A lone methionine sits among the lysines and acidic residues on a helical face of phosphoribosyl-ATP pyrophosphatase from Cupriavidus metallidurans, the target here. The binder is a 63-residue minibinder with two helices joined by a loop. Every structure below is computed, and each effect on binding reflects how a structure prediction model rates the interface, with nothing measured.

Target sequence: MSDNLSQADILARVAATLESRKPENGGDPEKSYVAKLFKKGDDAILKKIGEEATETVMAAKDARAADLADEAVSKVVYEVADLWFHTMVLLARIGRTPEDVVNELARREGLSGLVEKASRKE

Starting binder: MTLQEKIDEAEARADDLLRQHQRALAIHIPSGTPSARAELERVLKLHSAAMDRYIDLKELANQ

Structure prediction before any mutation:
């Protein structure tokens, strides 16, 4: 595992891993948590998203109560990562990737045209 | 009770607990009290178990 991977590289690797866990791609529910989620269906994924959102809320309130101590803040990051992860599982389920989300965020910031122009020069 | 009736009951229970969870969340966010946190965690666990039962019954129905 490389500590110097770009953020885009890391998200792309997660997306590729999730894709590989689909049953049509040989994902084994007996050996893979994600493959099990795909087998159980959309409601299992949606359940996890709601749960991780609530865990994030509790971690954030705990961190404020702890005056943002490093340990408590790290727990917030952990729960946010779990939330992102399960939203990426949902995206994979509907034929999308984290890149689609990044593009939507860029659109909201007014960056989509600038990003597109830069890409075309290469 | 038929399998479909069990599914319907599990769905209704899960839906009720989802609403309880949403209410507990709405209380905890502005207050942050230990009692609000404990209630939120309690209903989160109950909703999780209710959803597991609903999902398991749906999976059984697909066999």

That methionine is the target's M58, which forms a mostly nonpolar patch with T54 and V57. Target residues K61 and D62 lie on one side of it, and a charged stretch running from K39 to E55 lies on the other. The binder's second helix follows the length of this site, while its first helix meets the target from T54 to K61. Each variant is built on, and compared with, the best design so far, which I'll call the parent sequence.

## Variant 1: H21→S

H21→S, in the binder's first helix, is predicted to weaken binding. The histidine both hydrogen bonds to the target's T54 and packs against it, whereas with serine the model cannot place the binder reliably. Serine can still hydrogen bond, but it is probably too short to cover the threonine from here. The parent sequence stays.

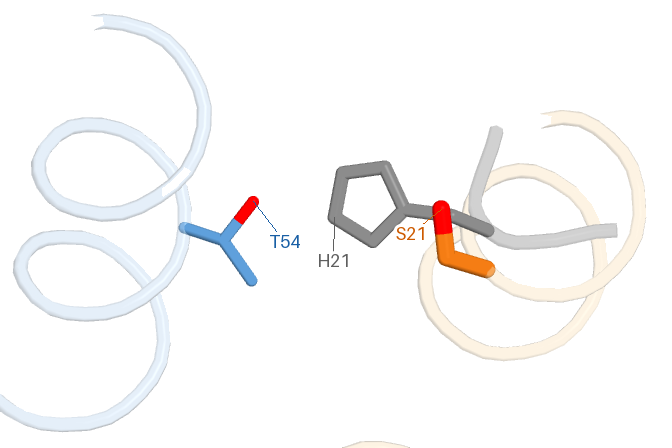
Binder mutation H21→S beside target T54, with the old side chain in gray, the new one in orange and target residues in blue. Each close-up shows one of several predicted models, with close polar atoms joined by dashes; a bond that most other predictions lack is treated as absent in the text.

## Variant 2: E41→Q and S48→E

Pairing E41→Q with S48→E in the second helix comes out behind in the prediction. Binder E41 only grazes the target's M58, while S48 hydrogen bonds to the target's E51. The variant has no dependable docked position, so its contacts can't be read. A glutamate facing another glutamate could well be repelled, although this pair doesn't tell us which mutation is responsible.

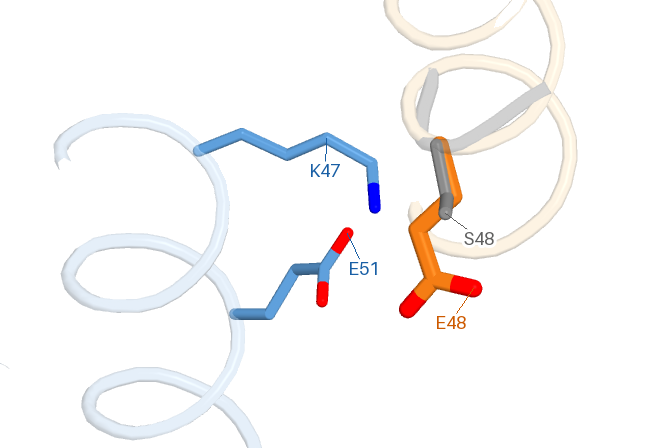
Binder mutation S48→E with target K47 and E51.

## Variant 3: R37→Q

With R37→Q, predicted affinity decreases sharply. This arginine, early in the binder's second helix, lies against the target's M58 and forms a salt bridge with D62. Glutamine is shorter and uncharged, and the model loses confidence in the complex. Arginine seems to suit the spot because it offers both a long stem for the methionine and a positive tip for the aspartate.

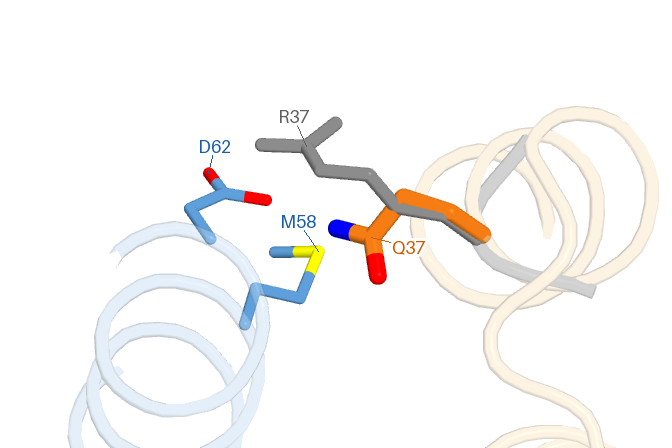
Binder mutation R37→Q near target M58 and D62, with the variant laid onto the earlier design's pose.

## Variant 4: S48→N

The modelled interaction gets weaker with S48→N alone. Serine's hydrogen bond to the target's E51 gives way to an uncertain binding arrangement. Asparagine is neutral and can donate hydrogen bonds, so charge repulsion cannot explain this result. Both replacements tried here are larger than serine, which suggests a tight spot suited to a small hydroxyl side chain.

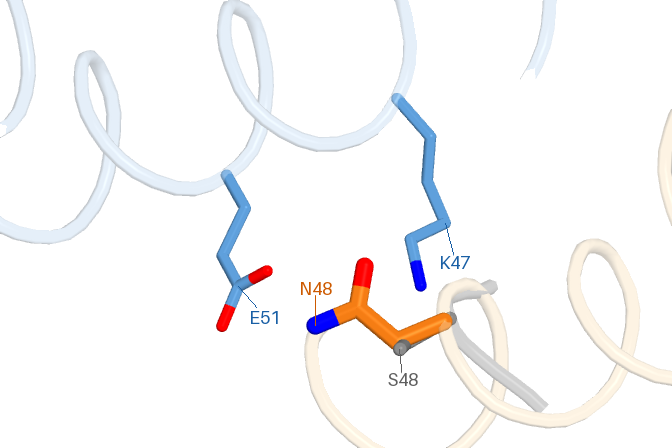
Binder mutation S48→N with target K47 and E51.

## Variant 5: G32→K and L40→S

G32→K in the loop, together with L40→S in the second helix, comes out far behind in the prediction. In the parent sequence, G32 just brushes the target's K61 and L40 packs against T54 and M58. The variant finds no convincing placement. Serine would leave the nonpolar patch less covered, while lysine would bring like charges together and restrict the loop, so either could contribute.

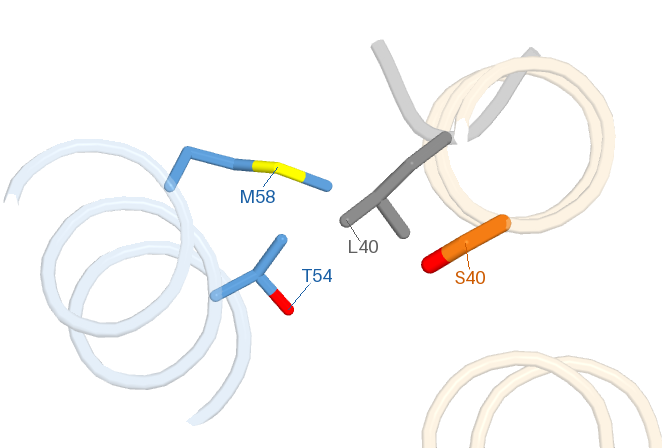
Binder mutation L40→S opposite target T54 and M58.

## Variant 6: Q22→N and L44→F

Combining Q22→N with L44→F is predicted to strengthen binding. Binder position 22, in the first helix, makes no consistent target contact with either residue. In the second helix, L44 packs against the target's E51 and T54, and phenylalanine keeps those contacts while reaching E55. Binder I55 also gains packing against the target's K47.

Glutamates have nonpolar carbons below their charged ends, and a broad ring can rest on them. That makes F44 the likelier source of the gain, though it isn't tested alone. Both mutations enter the parent sequence.

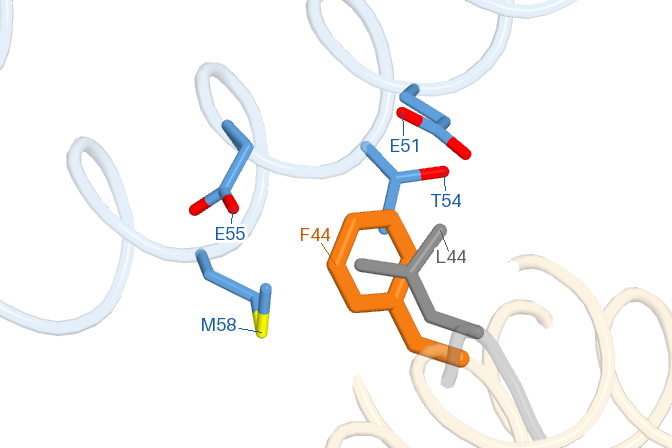
Binder mutation L44→F among target E51, T54, E55 and M58.

## Variant 7: K58→A and E59→D

Predicted affinity decreases with K58→A and E59→D, near the end of the binder's second helix. In the parent's model, binder K58 forms a salt bridge with the target's D43, and E59 lightly touches K39 and K40. Neither shorter replacement keeps a lasting contact, and binder D56 also loses its salt bridge to the target's K40. This end of the helix appears to loosen, with the share of each mutation unknown.

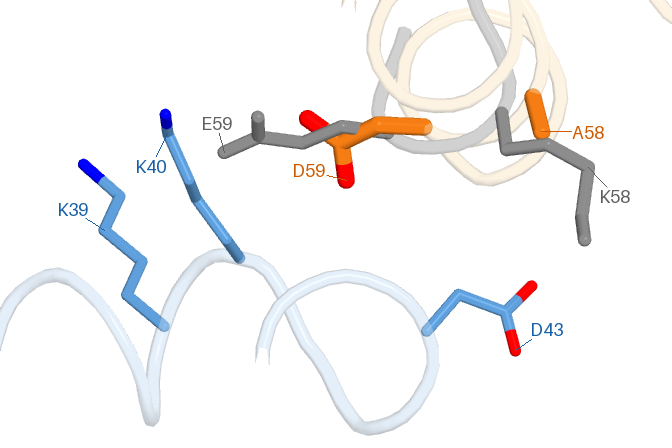
Binder mutations K58→A and E59→D near target K39, K40 and D43.

## Variant 8: E59→Y

E59→Y comes out ahead in the prediction. Where the binder's glutamate only skims the target's K39 and K40, tyrosine packs against K39 and hydrogen bonds to it. An acid might seem the natural partner for lysine, but exposed charges are well satisfied by water, and an aromatic ring can make use of lysine's long carbon chain. Y59 is carried forward.

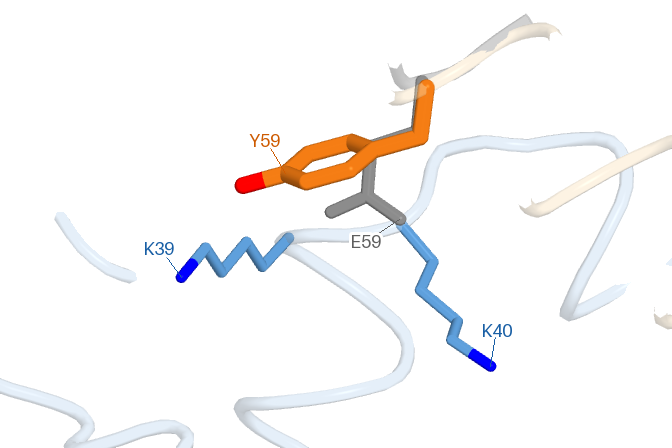
Binder mutation E59→Y beside target K39 and K40.

## Variant 9: I55→E

I55→E is predicted to weaken binding greatly. The binder's isoleucine, in the second helix, packs against the target's D43, A44 and K47, and with glutamate the model no longer settles on a trustworthy complex. Despite the lysines nearby, this looks like a nonpolar seat made from the alanine and its neighbours' stems. Glutamate would bring a partly buried charge close to D43.

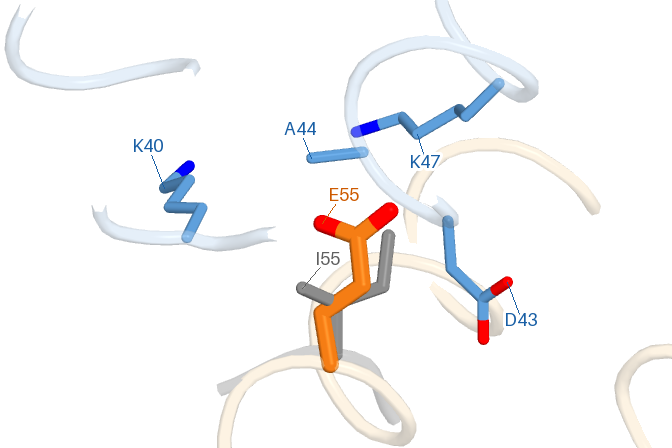
Binder mutation I55→E with target K40, D43, A44 and K47.

## Variant 10: H21→Q and T33→S

H21→Q with T33→S leaves predicted affinity about the same. Glutamine makes only faint contact with the target's T54, in place of histidine's packing and hydrogen bond, and loop position 33 has no regular target contact either way. A salt bridge from binder K58 to target D43 shows up here, and seems to come and go between models. It may offset the loss, or the hydrogen bond may matter little. Neither mutation is kept.

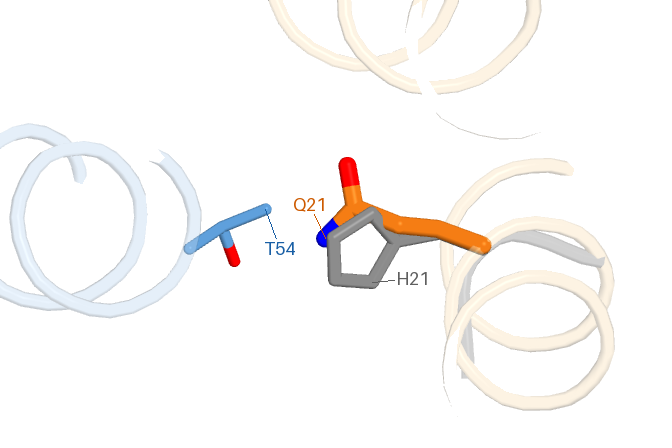
Binder mutation H21→Q next to target T54.

## Variant 11: L40→K and M51→L

The modelled interaction gets much weaker with L40→K and M51→L, both in the second helix. Binder L40 covers the target's T54 and M58, and M51 lies against K47, but the variant's docking is too uncertain to interpret. Putting a charge on the nonpolar patch is the more drastic change, and it echoes the earlier variant carrying L40→S. Still, neither variant isolates position 40, and branched leaf-shaped leucine may fit K47 less well than flexible methionine.

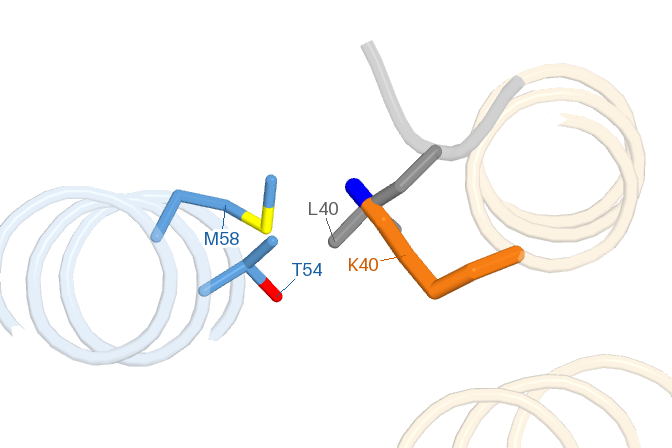
Binder mutation L40→K facing target T54 and M58.

## Variant 12: R37→T and D56→S

R37→T plus D56→S falls far behind in the prediction. These mutations remove charged partners at opposite ends of the second helix: R37 pairs with the target's D62 and packs on M58, while D56 pairs with K40. No reliable complex emerges. Since replacing R37 alone already carries a large predicted cost, this says little about D56 itself.

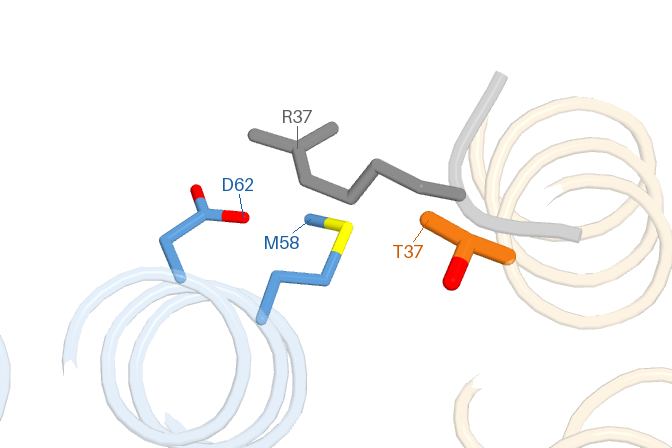
Binder mutation R37→T near target M58 and D62.

## Variant 13: L18→G and L25→V

Predicted affinity increases with L18→G and L25→V in the first helix. Binder position 18 has no persistent target contact before or after. L25 packs against the target's V57, whereas valine only grazes T54, and binder Y59 loses its hydrogen bond to the target's K39. The contacts don't explain the gain, and glycine usually destabilizes helices, so I wouldn't draw a general rule from it. Both mutations join the parent sequence.

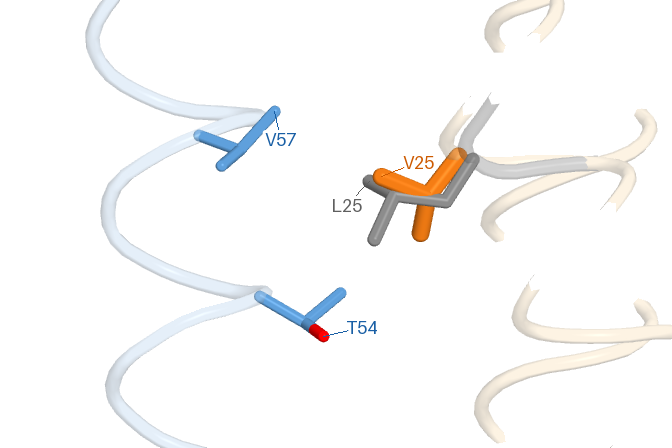
Binder mutation L25→V with target T54 and V57.

## Variant 14: H21→N and Y59→E

Together, H21→N and Y59→E are predicted to weaken binding substantially. Asparagine hardly reaches the target's T54, losing histidine's hydrogen bond and packing. Glutamate trades tyrosine's packing on the target's K39 for a salt bridge with K40, which doesn't rescue the variant. This agrees with the earlier preference for tyrosine at binder position 59, though the short asparagine may add to the loss.

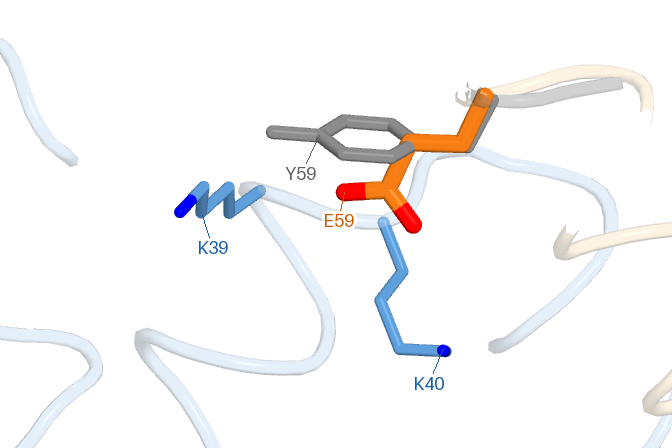
Binder mutation Y59→E beside target K39 and K40.

## Variant 15: H21→Q

On its own, H21→Q makes no appreciable difference to predicted binding. This time glutamine hydrogen bonds to the target's T54, but without histidine's packing, and binder L40 also loses its packing on T54. Glutamine is longer than serine or asparagine, which may be why it can stand in for histidine. With nothing gained, the parent sequence keeps H21.

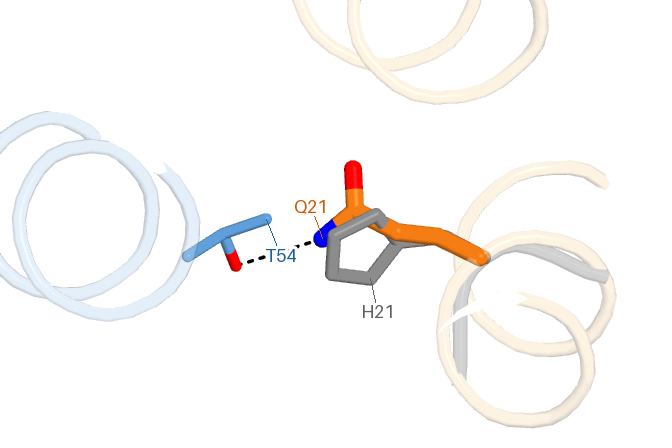
Binder mutation H21→Q and target T54.

## Variant 16: A36→S

The modelled interaction gets stronger with A36→S, near the start of the second helix. Neither residue holds a contact with the target, but the neighbouring binder R37 now packs against the target's D62 as well as forming its salt bridge. The effect is presumably indirect, perhaps a small shift that seats the arginine better. S36 is carried forward.

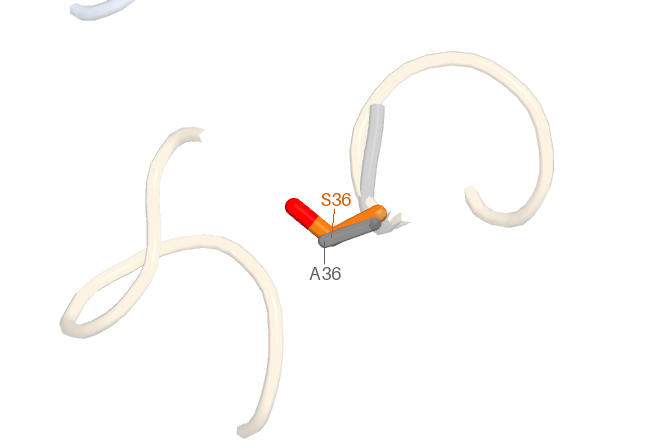
Binder mutation A36→S, with no target residue close enough to be drawn.

## Variant 17: F44→V and D56→E

With F44→V and D56→E, predicted affinity decreases steeply. The binder's F44 by now spans the target's E51, T54, E55 and M58, of which valine retains only T54. Binder E56 fails to keep aspartate's salt bridge to the target's K40 despite having the same charge, and I55 loses its packing on K47. Both the middle and the end of the helix lose contact, so the cost can't be assigned to one mutation. The parent sequence stands.

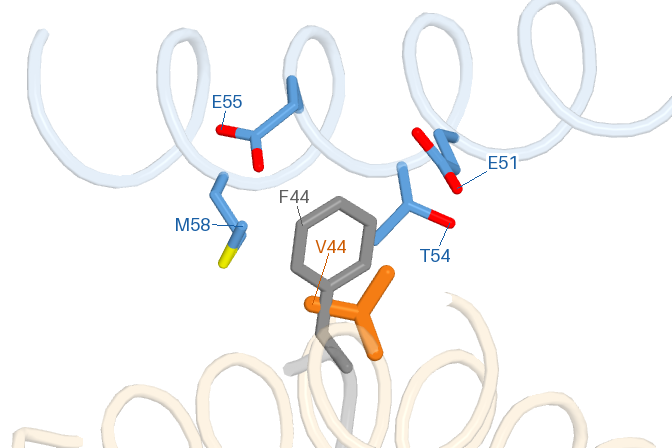
Binder mutation F44→V among target E51, T54, E55 and M58.

## What the predictions favor

The best design overall is variant 16, which carries L18→G, Q22→N, L25→V, A36→S, L44→F and E59→Y. It comes out far ahead of the starting binder in the prediction, with a confidently modelled interface.

Final binder: MTLQEKIDEAEARADDLGRQHNRAVAIHIPSGTPSSRAELERVFKLHSAAMDRYIDLKYLANQ

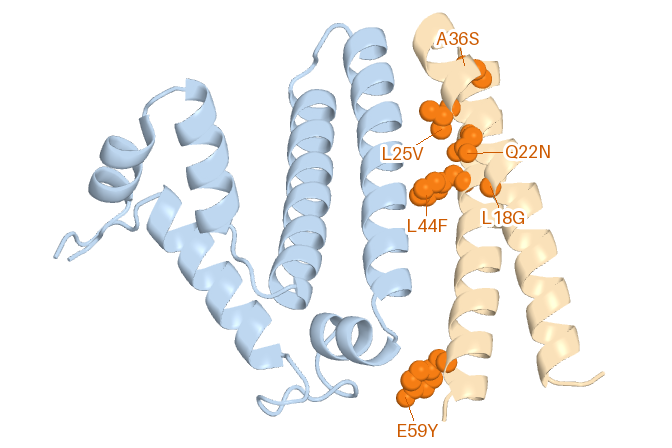
The final complex, with the target in pale blue, the binder in pale orange and side chains that differ from the start as orange spheres.

Around the target's T54 and M58, the predictions favor nonpolar cover, with leucine at binder position 40 and a broad aromatic at 44, although both are only varied alongside other mutations. Position 21 accepts histidine or glutamine facing T54. Position 37 favors arginine, which serves both M58 and D62. Nearby, binder H28 and I29, which are never varied, hold the target's K61, with I29 also packing on V57.

Along the charged stretch, the predictions favor packing against side-chain stems as well as pairing charges. Binder I55 sits on the target's D43, A44 and K47, M51 lies along K47, and Y59 rests on K39. The small S48 hydrogen bonds to the target's K47 and E51, while binder D52 and D56 form salt bridges with K47 and K40.

The changes to avoid, on these predictions, are shortening or neutralizing binder R37, enlarging S48, putting short side chains at 21 or 44, and placing polar or charged residues at 40 or 55. Even beside the target's lysines, the model prefers a side chain that packs well at binder positions 55 and 59 to a glutamate.